Nanobody Design Against a Resolvase

The target is a resolvase/recombinase from Enterobacterales, possibly a single domain of the full protein. Its binding site combines a helical surface with a neighboring strand and loops. Every structure here is a computer model, and each verdict on binding comes from a prediction, with nothing measured.

Target sequence: MALLGYARVSTSQQKLDIQIASLKQAGVREDRIFTDKMTGKTDDREGLKKLLARAERDDTIICTKMDRLGRNTADMIKIVDNCYKKGIPLRFLDNHLSTEGIAESI

Starting nanobody: EVQLQESGGGLVQAGGSLRLSCAASGSISGYDIMGWYRQAPGKQREVVAVIKSDGITDYVDSVKGRFTISRDNAKNTVYLQMNSLKPEDTAVYYCNVIRLRRFVRREWGKGTLVTVSS

The predicted pose of the binder on its target:
Amino acid sequence: MALLGYARVSTSQQKLDIQIASLKQAGVREDRIFTDKMTGKTDDREGLKKLLARAERDDTIICTKMDRLGRNTADMIKIVDNCYKKGIPLRFLDNHLSTEGIAESI
Amino acid sequence: EVQLQESGGGLVQAGGSLRLSCAASGSISGYDIMGWYRQAPGKQREVVAVIKSDGITDYVDSVKGRFTISRDNAKNTVYLQMNSLKPEDTAVYYCNVIRLRRFVRREWGKGTLVTVSS
């Protein structure tokens, strides 16, 4: 069981460093923090792809906000659903949100 | 917790339109994201369209420009207008609502079948 972190910005290294510091404060080792800088020219998120390939059942993925995970809400939901099916909890620090206790009507 | 019931599904020819409705048993104003998913035969259930509590909508690429999600909080109902339907849109369509409070909570409808013939 490992804590994995994800941080993403469009261009600002300073804003990226703030996210990384928050992840470290939450207990994520620096070598387990994956990052992306998304310019307007590409949707390729190599940091996120490596994180998702690395993550295993009972690992926990930590981000500062949900909007770091996806390009939009639909994309974010796809990522959350995939992690849920694999048994990988997600935590979002800024609003203290976790998928560990997902309650569903089904 | 609310109960959700979809309606409006059916058989339609390619190029046609359908409007799906999702009636909630109670207030949906306390939920953060409302949405429509679909599950085609032999495939995983996938998100189609979402609307956030602030009114922002998002769509998967395959339906952009053809589908429109909307809601009516006074009627506790979420809608999916589906235009220019294609055979690949054939699926069971589910609505859901999501609450983002400490723990993610999702409520699902029972689904309504949409069949698009060529």

Residues are numbered sequentially along each chain, without an antibody numbering scheme. At the start, the nanobody's framework, CDR1 and CDR2 lie against the target stretch from Asn72 to Lys85, while CDR3 reaches target Met66 and the segment from Leu97 onward. All replacements are in the binder. Each design is compared with the parent sequence, meaning the best one up to that point.

What does Ile33Val do in CDR1? Predicted binding is weaker. Binder Ile33 rests against target Thr73, and valine is similar but one carbon shorter. It may offer too little reach, although the variant has no reliable modelled pose to confirm this.

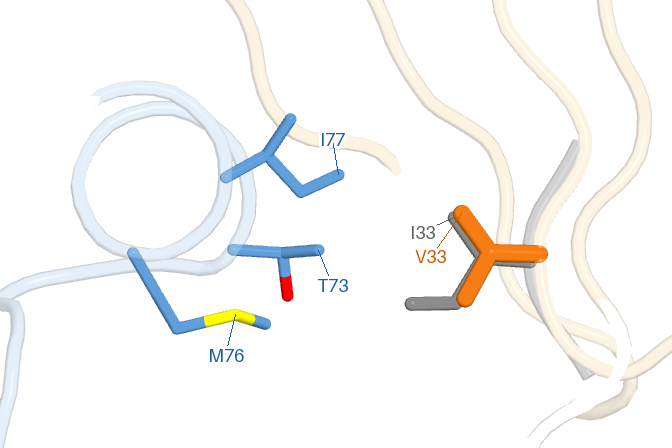
Ile33Val beside target Thr73, Met76 and Ile77, with the old side chain in gray, the new one in orange and target residues in blue. These views use one predicted model apiece and draw its polar contacts as dashes; only those that persist from model to model count as bonds in the text.

How does Ile98Pro in CDR3 fare? It scores far below the parent sequence in the prediction. Binder Ile98 only grazes target Ile77, yet with proline the complex cannot be modelled with confidence. Proline restricts the backbone and lacks an amide hydrogen, so it may distort the base of the loop.

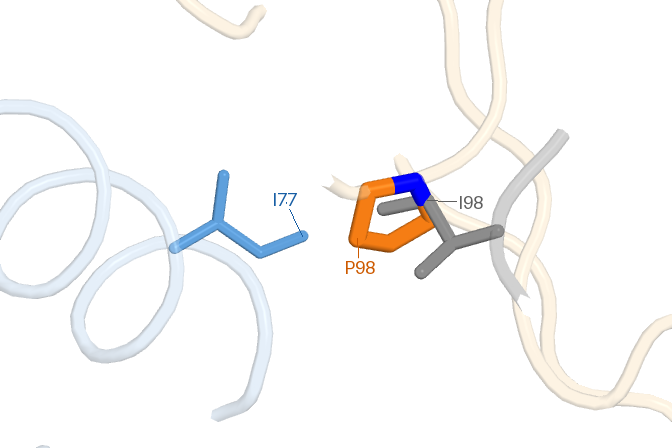
Ile98Pro near target Ile77, with the variant laid onto the earlier pose.

What follows from Glu107Ile, at the other end of CDR3? It is expected to enhance affinity, and it joins the parent sequence. Both side chains merely brush target Ser105. Elsewhere, binder Tyr37 now packs against target Ile77 and binder Val60 against target Lys78, while binder Trp108 trades contact with target Ile106 for a backbone hydrogen bond to Ser105. The benefit looks indirect, perhaps from better seating of the nanobody.

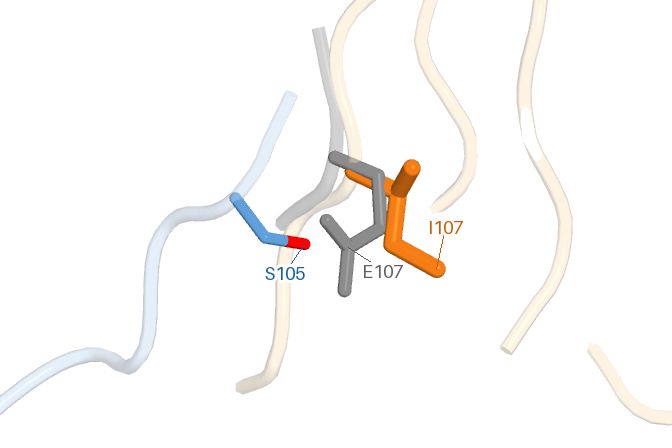
Ile107 replacing Glu107 beside target Ser105.

How does Arg106Phe/Ile107Glu compare? This CDR3 pair is expected to reduce affinity. Binder Arg106 forms salt bridges with target Asp81 and Glu104, whereas phenylalanine lies against target Val80 and Ile102 and offers the acids no polar partner. Binder Glu107 makes no lasting contact and undoes the previous gain, so either replacement could be responsible.

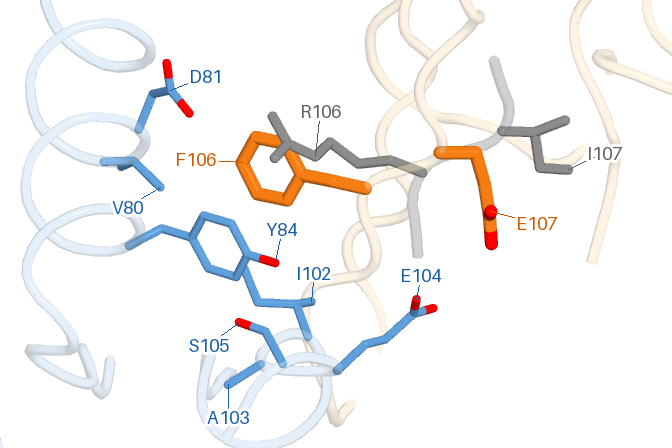
Arg106Phe/Ile107Glu with target Val80, Asp81, Tyr84 and Ile102 through Ser105.

What happens with Val104Gln/Arg105Asn in CDR3? Predicted binding is weaker. Binder Val104 packs against target Thr99 and Ile102, but glutamine touches only target Gly101. Binder Asn105 loses the contact that arginine has with target Ala103, and binder Arg102 loses its backbone hydrogen bond to target Ser98. The two amides seem to loosen the loop, though their effects cannot be separated.

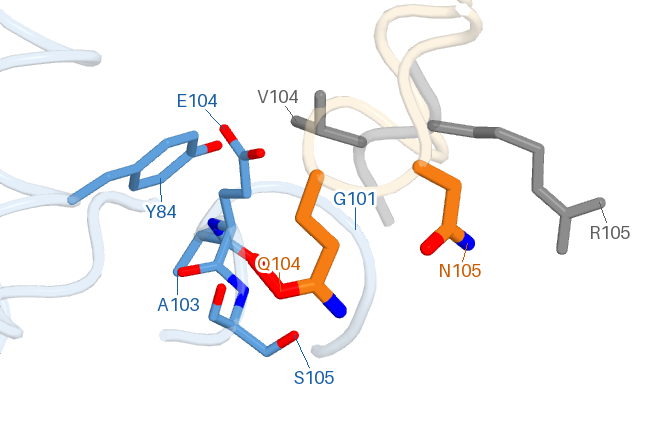
Val104Gln/Arg105Asn near target Tyr84, Gly101, Ala103, Glu104 and Ser105, with the old binder laid onto the new pose.

What is the effect of Asp58Gln/Ile107Ser, spanning CDR2 and CDR3? Predicted binding is much weaker. Binder Asp58 sits against target Asn72 and Thr73, hydrogen bonding to both the backbone and side chain of Thr73. Glutamine may be too long for that arrangement, but no dependable pose emerges, and the serine may also contribute.

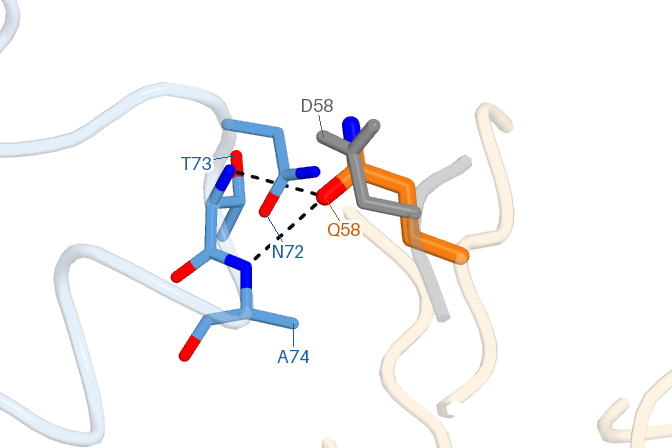
Asp58Gln beside target Asn72, Thr73 and Ala74.

Where does Tyr59Val/Leu100Val/Arg106Tyr land? Its predicted score is below that of the parent sequence, and the pose shifts. In CDR3, binder Tyr106 hydrogen bonds to target Asp81 and packs against Val80 and Tyr84. Binder Val100 keeps leucine's contact with target Met66 but no longer reaches Leu97, while CDR2 position 59 stays peripheral. The shorter side chain at 100 is a plausible cost, but three simultaneous replacements leave the cause open.

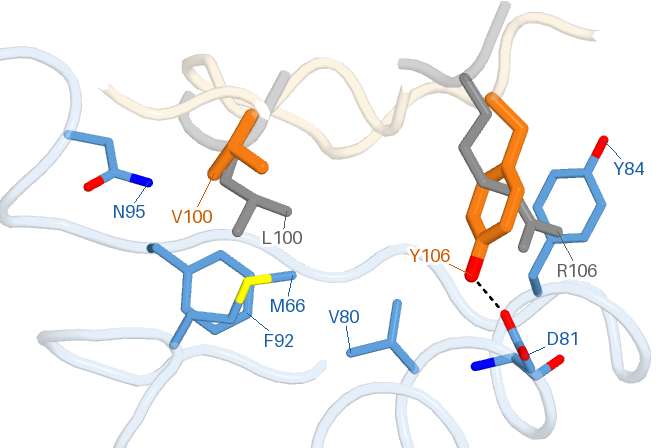
Arg106Tyr and Leu100Val with target Met66, Val80, Asp81 and Tyr84, the old binder laid onto the new pose.

What does Val104Met do? It is expected to enhance affinity and is carried forward. Binder Met104 keeps valine's packing against target Ile102 and its backbone hydrogen bond to target Ala103, but gives up Thr99. Farther away, binder Val50 meets target Ala74, and binder Asp61 forms a salt bridge with target Arg71. A flexible nonpolar side chain may help the nanobody settle, though the local contacts alone do not explain the gain.

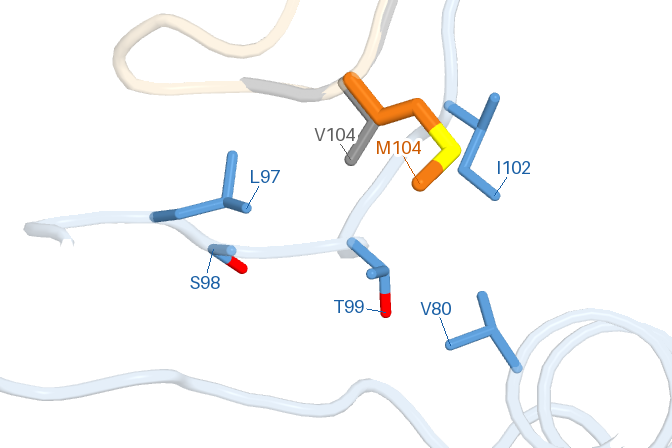
Val104Met among target Val80, Leu97, Ser98, Thr99 and Ile102.

And Met104Arg at the same position? Predicted binding is far weaker. Binder Arg104 finds no steady partner, the pose moves, and the loop loses its contacts with target Ser98. The likely reason is that a charged, strongly hydrated group is poorly suited to this largely nonpolar surface.

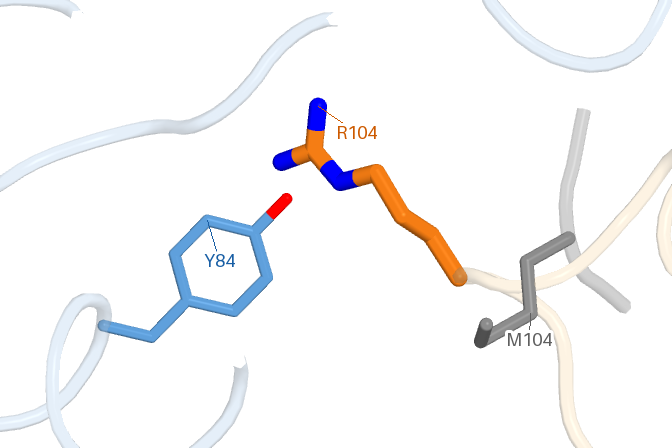
Met104Arg near target Tyr84, with the old binder laid onto the new pose.

How does Tyr59Asp/Arg106Tyr turn out? Predicted binding is stronger, and both replacements enter the parent sequence. Binder Tyr106 gives up arginine's salt bridges, but hydrogen bonds to target Asp81 while packing against Ile102. Binder Tyr37 also engages Asp81, and binder Asp59 just skims target Ala74. Neither replacement can take sole credit, but tyrosine at 106 appeared in a weaker design earlier, so the accompanying replacements evidently matter.

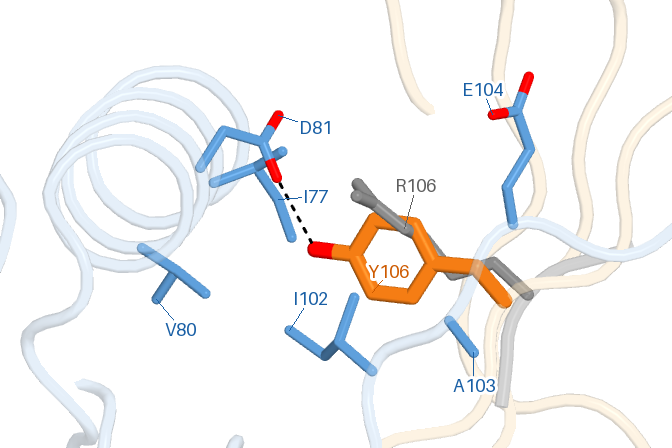
Arg106Tyr with target Ile77, Val80, Asp81 and Ile102 through Glu104.

What comes of Ile33Leu/Leu100Asp/Phe103Leu? The prediction puts it far below the parent sequence, with no trustworthy pose. The original binder residues all make packing contacts: Ile33 with target Thr73, Leu100 with target Met66 and Leu97, and Phe103 with target Ser98, Glu100 and Gly101. Placing a carboxylate against methionine and leucine is the most obvious chemical mismatch, although the other replacements may add to the loss.

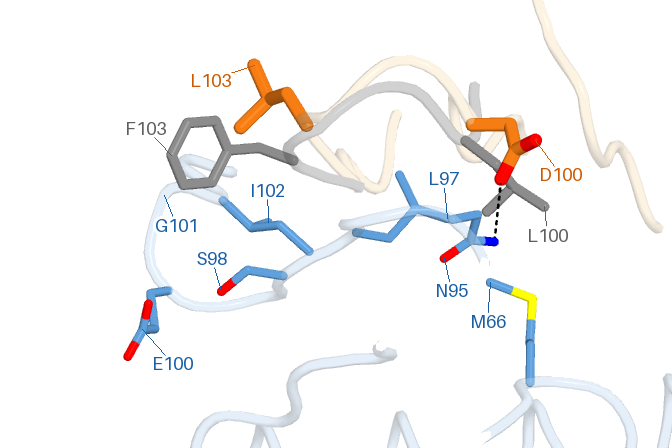
Phe103Leu and Leu100Asp near target Met66, Leu97, Ser98, Glu100 and Gly101.

What does Tyr106Phe change? It is expected to reduce affinity sharply. The ring still packs against target Ile102, but the hydrogen bond to target Asp81 disappears, and binder Tyr37 lets go of Asp81 too. Because only a hydroxyl is removed, this is good evidence that the modelled interface depends on polar partners for that aspartate.

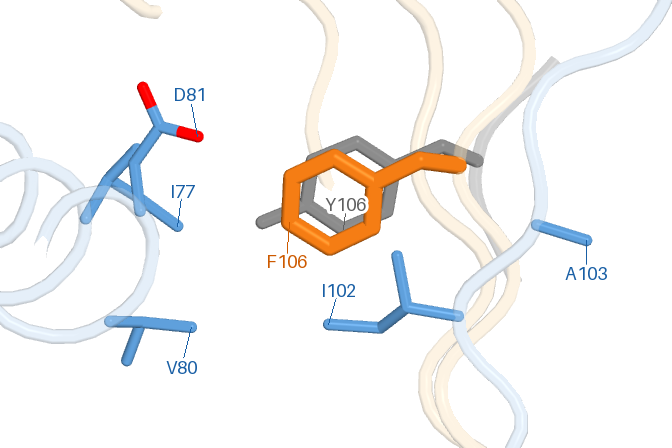
Tyr106Phe with target Ile77, Val80, Asp81, Ile102 and Ala103.

How does Val50Tyr in CDR2 perform? Predicted binding is much weaker. Binder Val50 fits against target Thr73 and Ala74 at the start of the helix. A large aromatic ring probably crowds this spot, though the model gives no convincing pose in which to check.

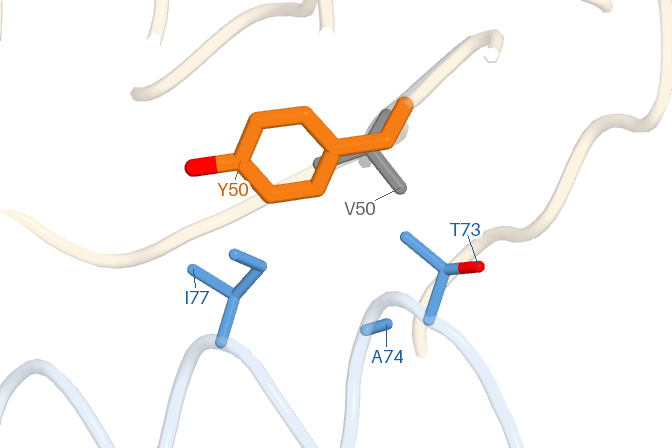
Val50Tyr beside target Thr73, Ala74 and Ile77.

What about Ile98Thr? It scores far below the parent sequence in the prediction. The faint contact with target Ile77 goes, binder Tyr37 moves from target Asp81 to Ile77, and binder Val50 leaves target Ala74. Together with the proline result, this suggests that isoleucine's nonpolar bulk supports the surrounding binder residues despite little direct contact.

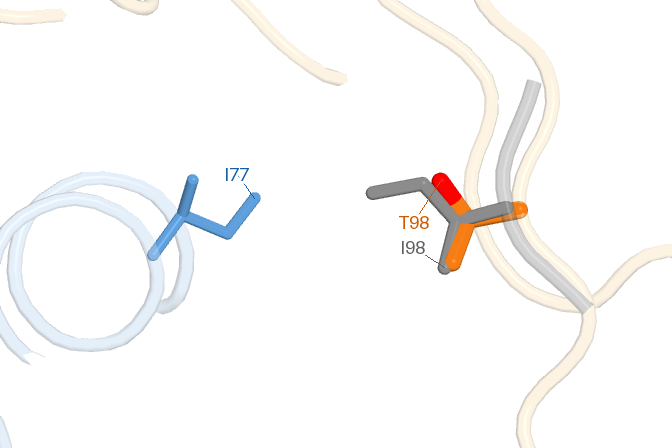
Ile98Thr near target Ile77.

What results from Lys52His/Leu100Val, in CDR2 and CDR3? The pair is expected to reduce affinity greatly, and its placement on the target is uncertain. Binder Lys52 lies against target Thr73, a contact that a shorter, stiffer histidine may not reproduce. Valine at binder position 100 may again fall short of target Leu97, but neither replacement is tested alone.

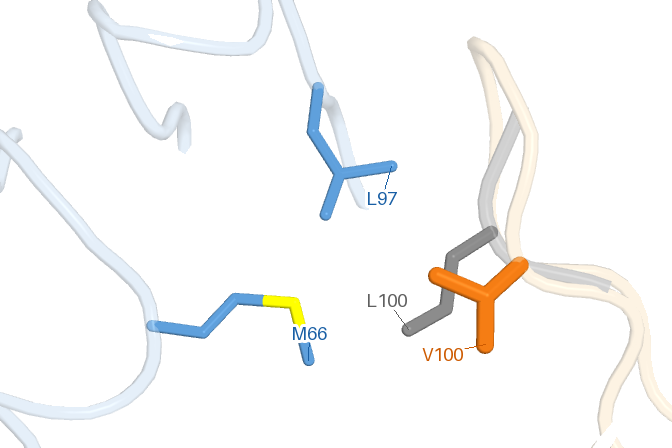
Leu100Val beside target Met66 and Leu97.

How does Asp58Asn/Leu100Met/Ile107Thr compare? Predicted binding is stronger, and all three replacements are kept. Binder Asn58 retains packing against target Asn72 and Ala74 and the hydrogen bond to the Thr73 backbone, but loses the one to its side chain. Binder Met100 covers target Met66 and Leu97 as leucine does, and position 107 has no steady contact before or after. Binder Ile33 now also reaches target Ile77. These small differences do not reveal which replacement helps.

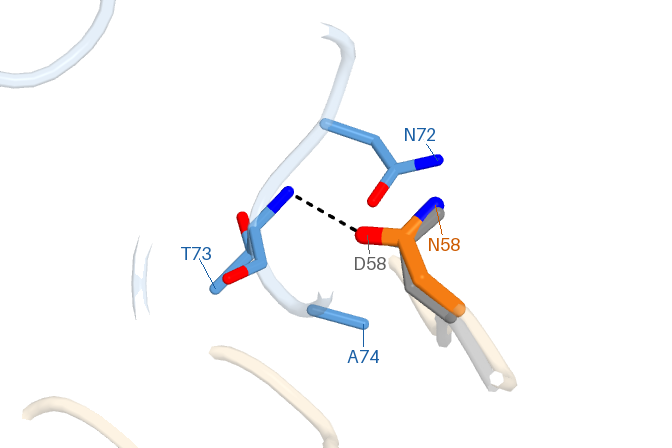
Asp58Asn beside target Asn72, Thr73 and Ala74.

What is the outcome of Arg102Thr/Met104Ile in CDR3? Predicted binding is weaker. Binder Thr102 preserves arginine's backbone hydrogen bond to target Ser98. By this stage, binder Met104 nestles among target Met66, Val80, Leu97 and Thr99. Isoleucine keeps Met66 and gains Phe92 and Ser98, but loses the other three. Its branched shape may suit the hollow less well, although a cost from the threonine cannot be excluded.

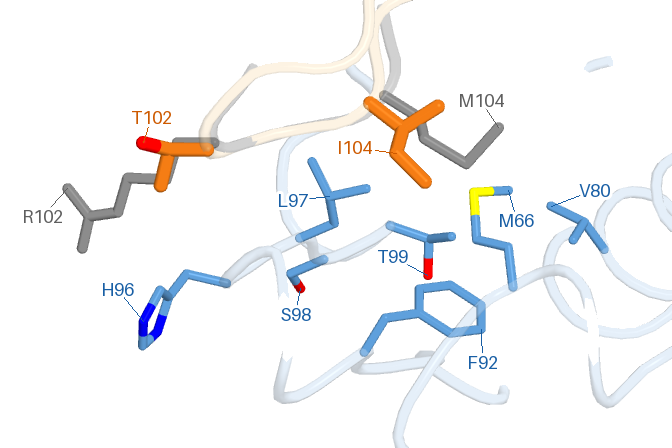
Met104Ile and Arg102Thr with target Met66, Val80, Phe92 and His96 through Thr99.

What does Asn58Asp do by itself? Predicted binding is about the same, and the parent sequence keeps asparagine. Aspartate restores the hydrogen bond to the side chain of target Thr73 without an evident benefit. The earlier three-part gain therefore probably owes more to Leu100Met, Ile107Thr or both.

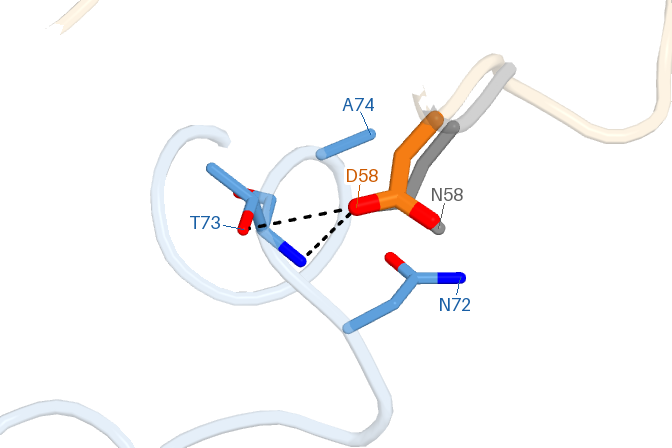
Asn58Asp beside target Asn72, Thr73 and Ala74.

How does Met100Ile fare? It is expected to reduce affinity. Isoleucine still contacts target Met66 and Leu97, but binder Phe103 loses target Glu100, and binder Met104 loses its backbone hydrogen bond to target Ser98. Branching next to the backbone, which valine shares, may disturb how the loop lies along the strand.

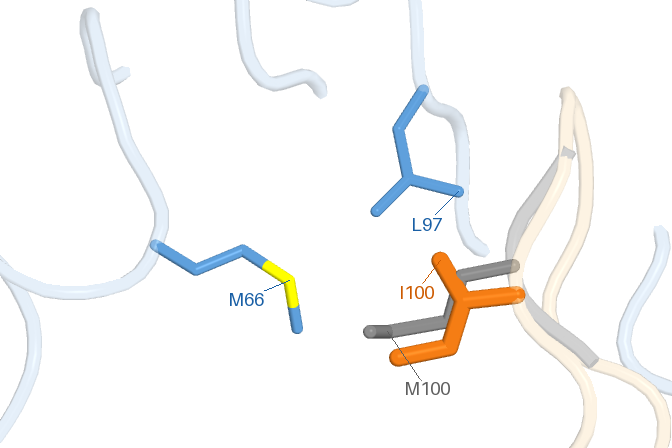
Met100Ile beside target Met66 and Leu97.

The best design overall differs from the start by Asp58Asn/Tyr59Asp/Leu100Met/Val104Met/Arg106Tyr/Glu107Thr. Its predicted binding is much stronger than that of the starting nanobody, and its interface is modelled with confidence.

Final nanobody: EVQLQESGGGLVQAGGSLRLSCAASGSISGYDIMGWYRQAPGKQREVVAVIKSDGITNDVDSVKGRFTISRDNAKNTVYLQMNSLKPEDTAVYYCNVIRMRRFMRYTWGKGTLVTVSS

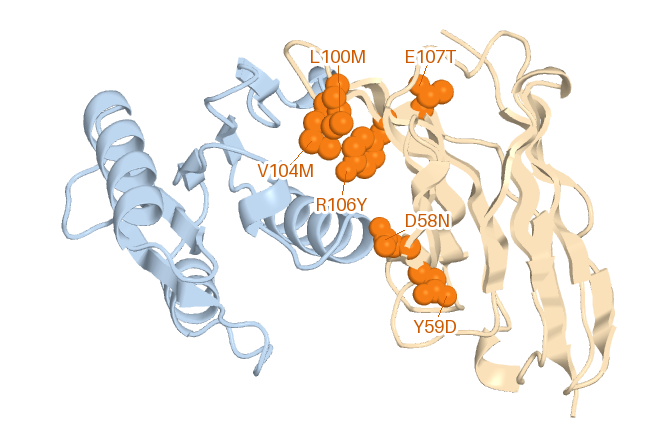
The whole final complex, with the target in pale blue, the binder in pale orange and the side chains that differ from the start as orange spheres.

For this target, the predictions favor flexible nonpolar side chains at binder positions 100 and 104. Methionine serves at both, together covering target Met66, Val80, Leu97 and Thr99, while the backbones of binder residues 102 and 104 hydrogen bond to target Ser98. Designs that introduce charged or polar residues at 100 or 104, or isoleucine at either, score lower, though several carry other replacements too. Target Asp81 is best served by hydrogen bond donors, supplied here by binder Tyr37 and Tyr106, so phenylalanine at 106 is one to avoid.

Along the target helix, the predictions favor a close fit: binder Ile33 and Val50 against the surface formed by target Thr73, Ala74 and Ile77, and a short polar asparagine or aspartate at binder position 58 to meet the Thr73 backbone. They disfavor shortening binder residue 33, putting a bulky ring at 50, and exchanging binder Ile98 for proline or threonine, even though that isoleucine hardly contacts the target.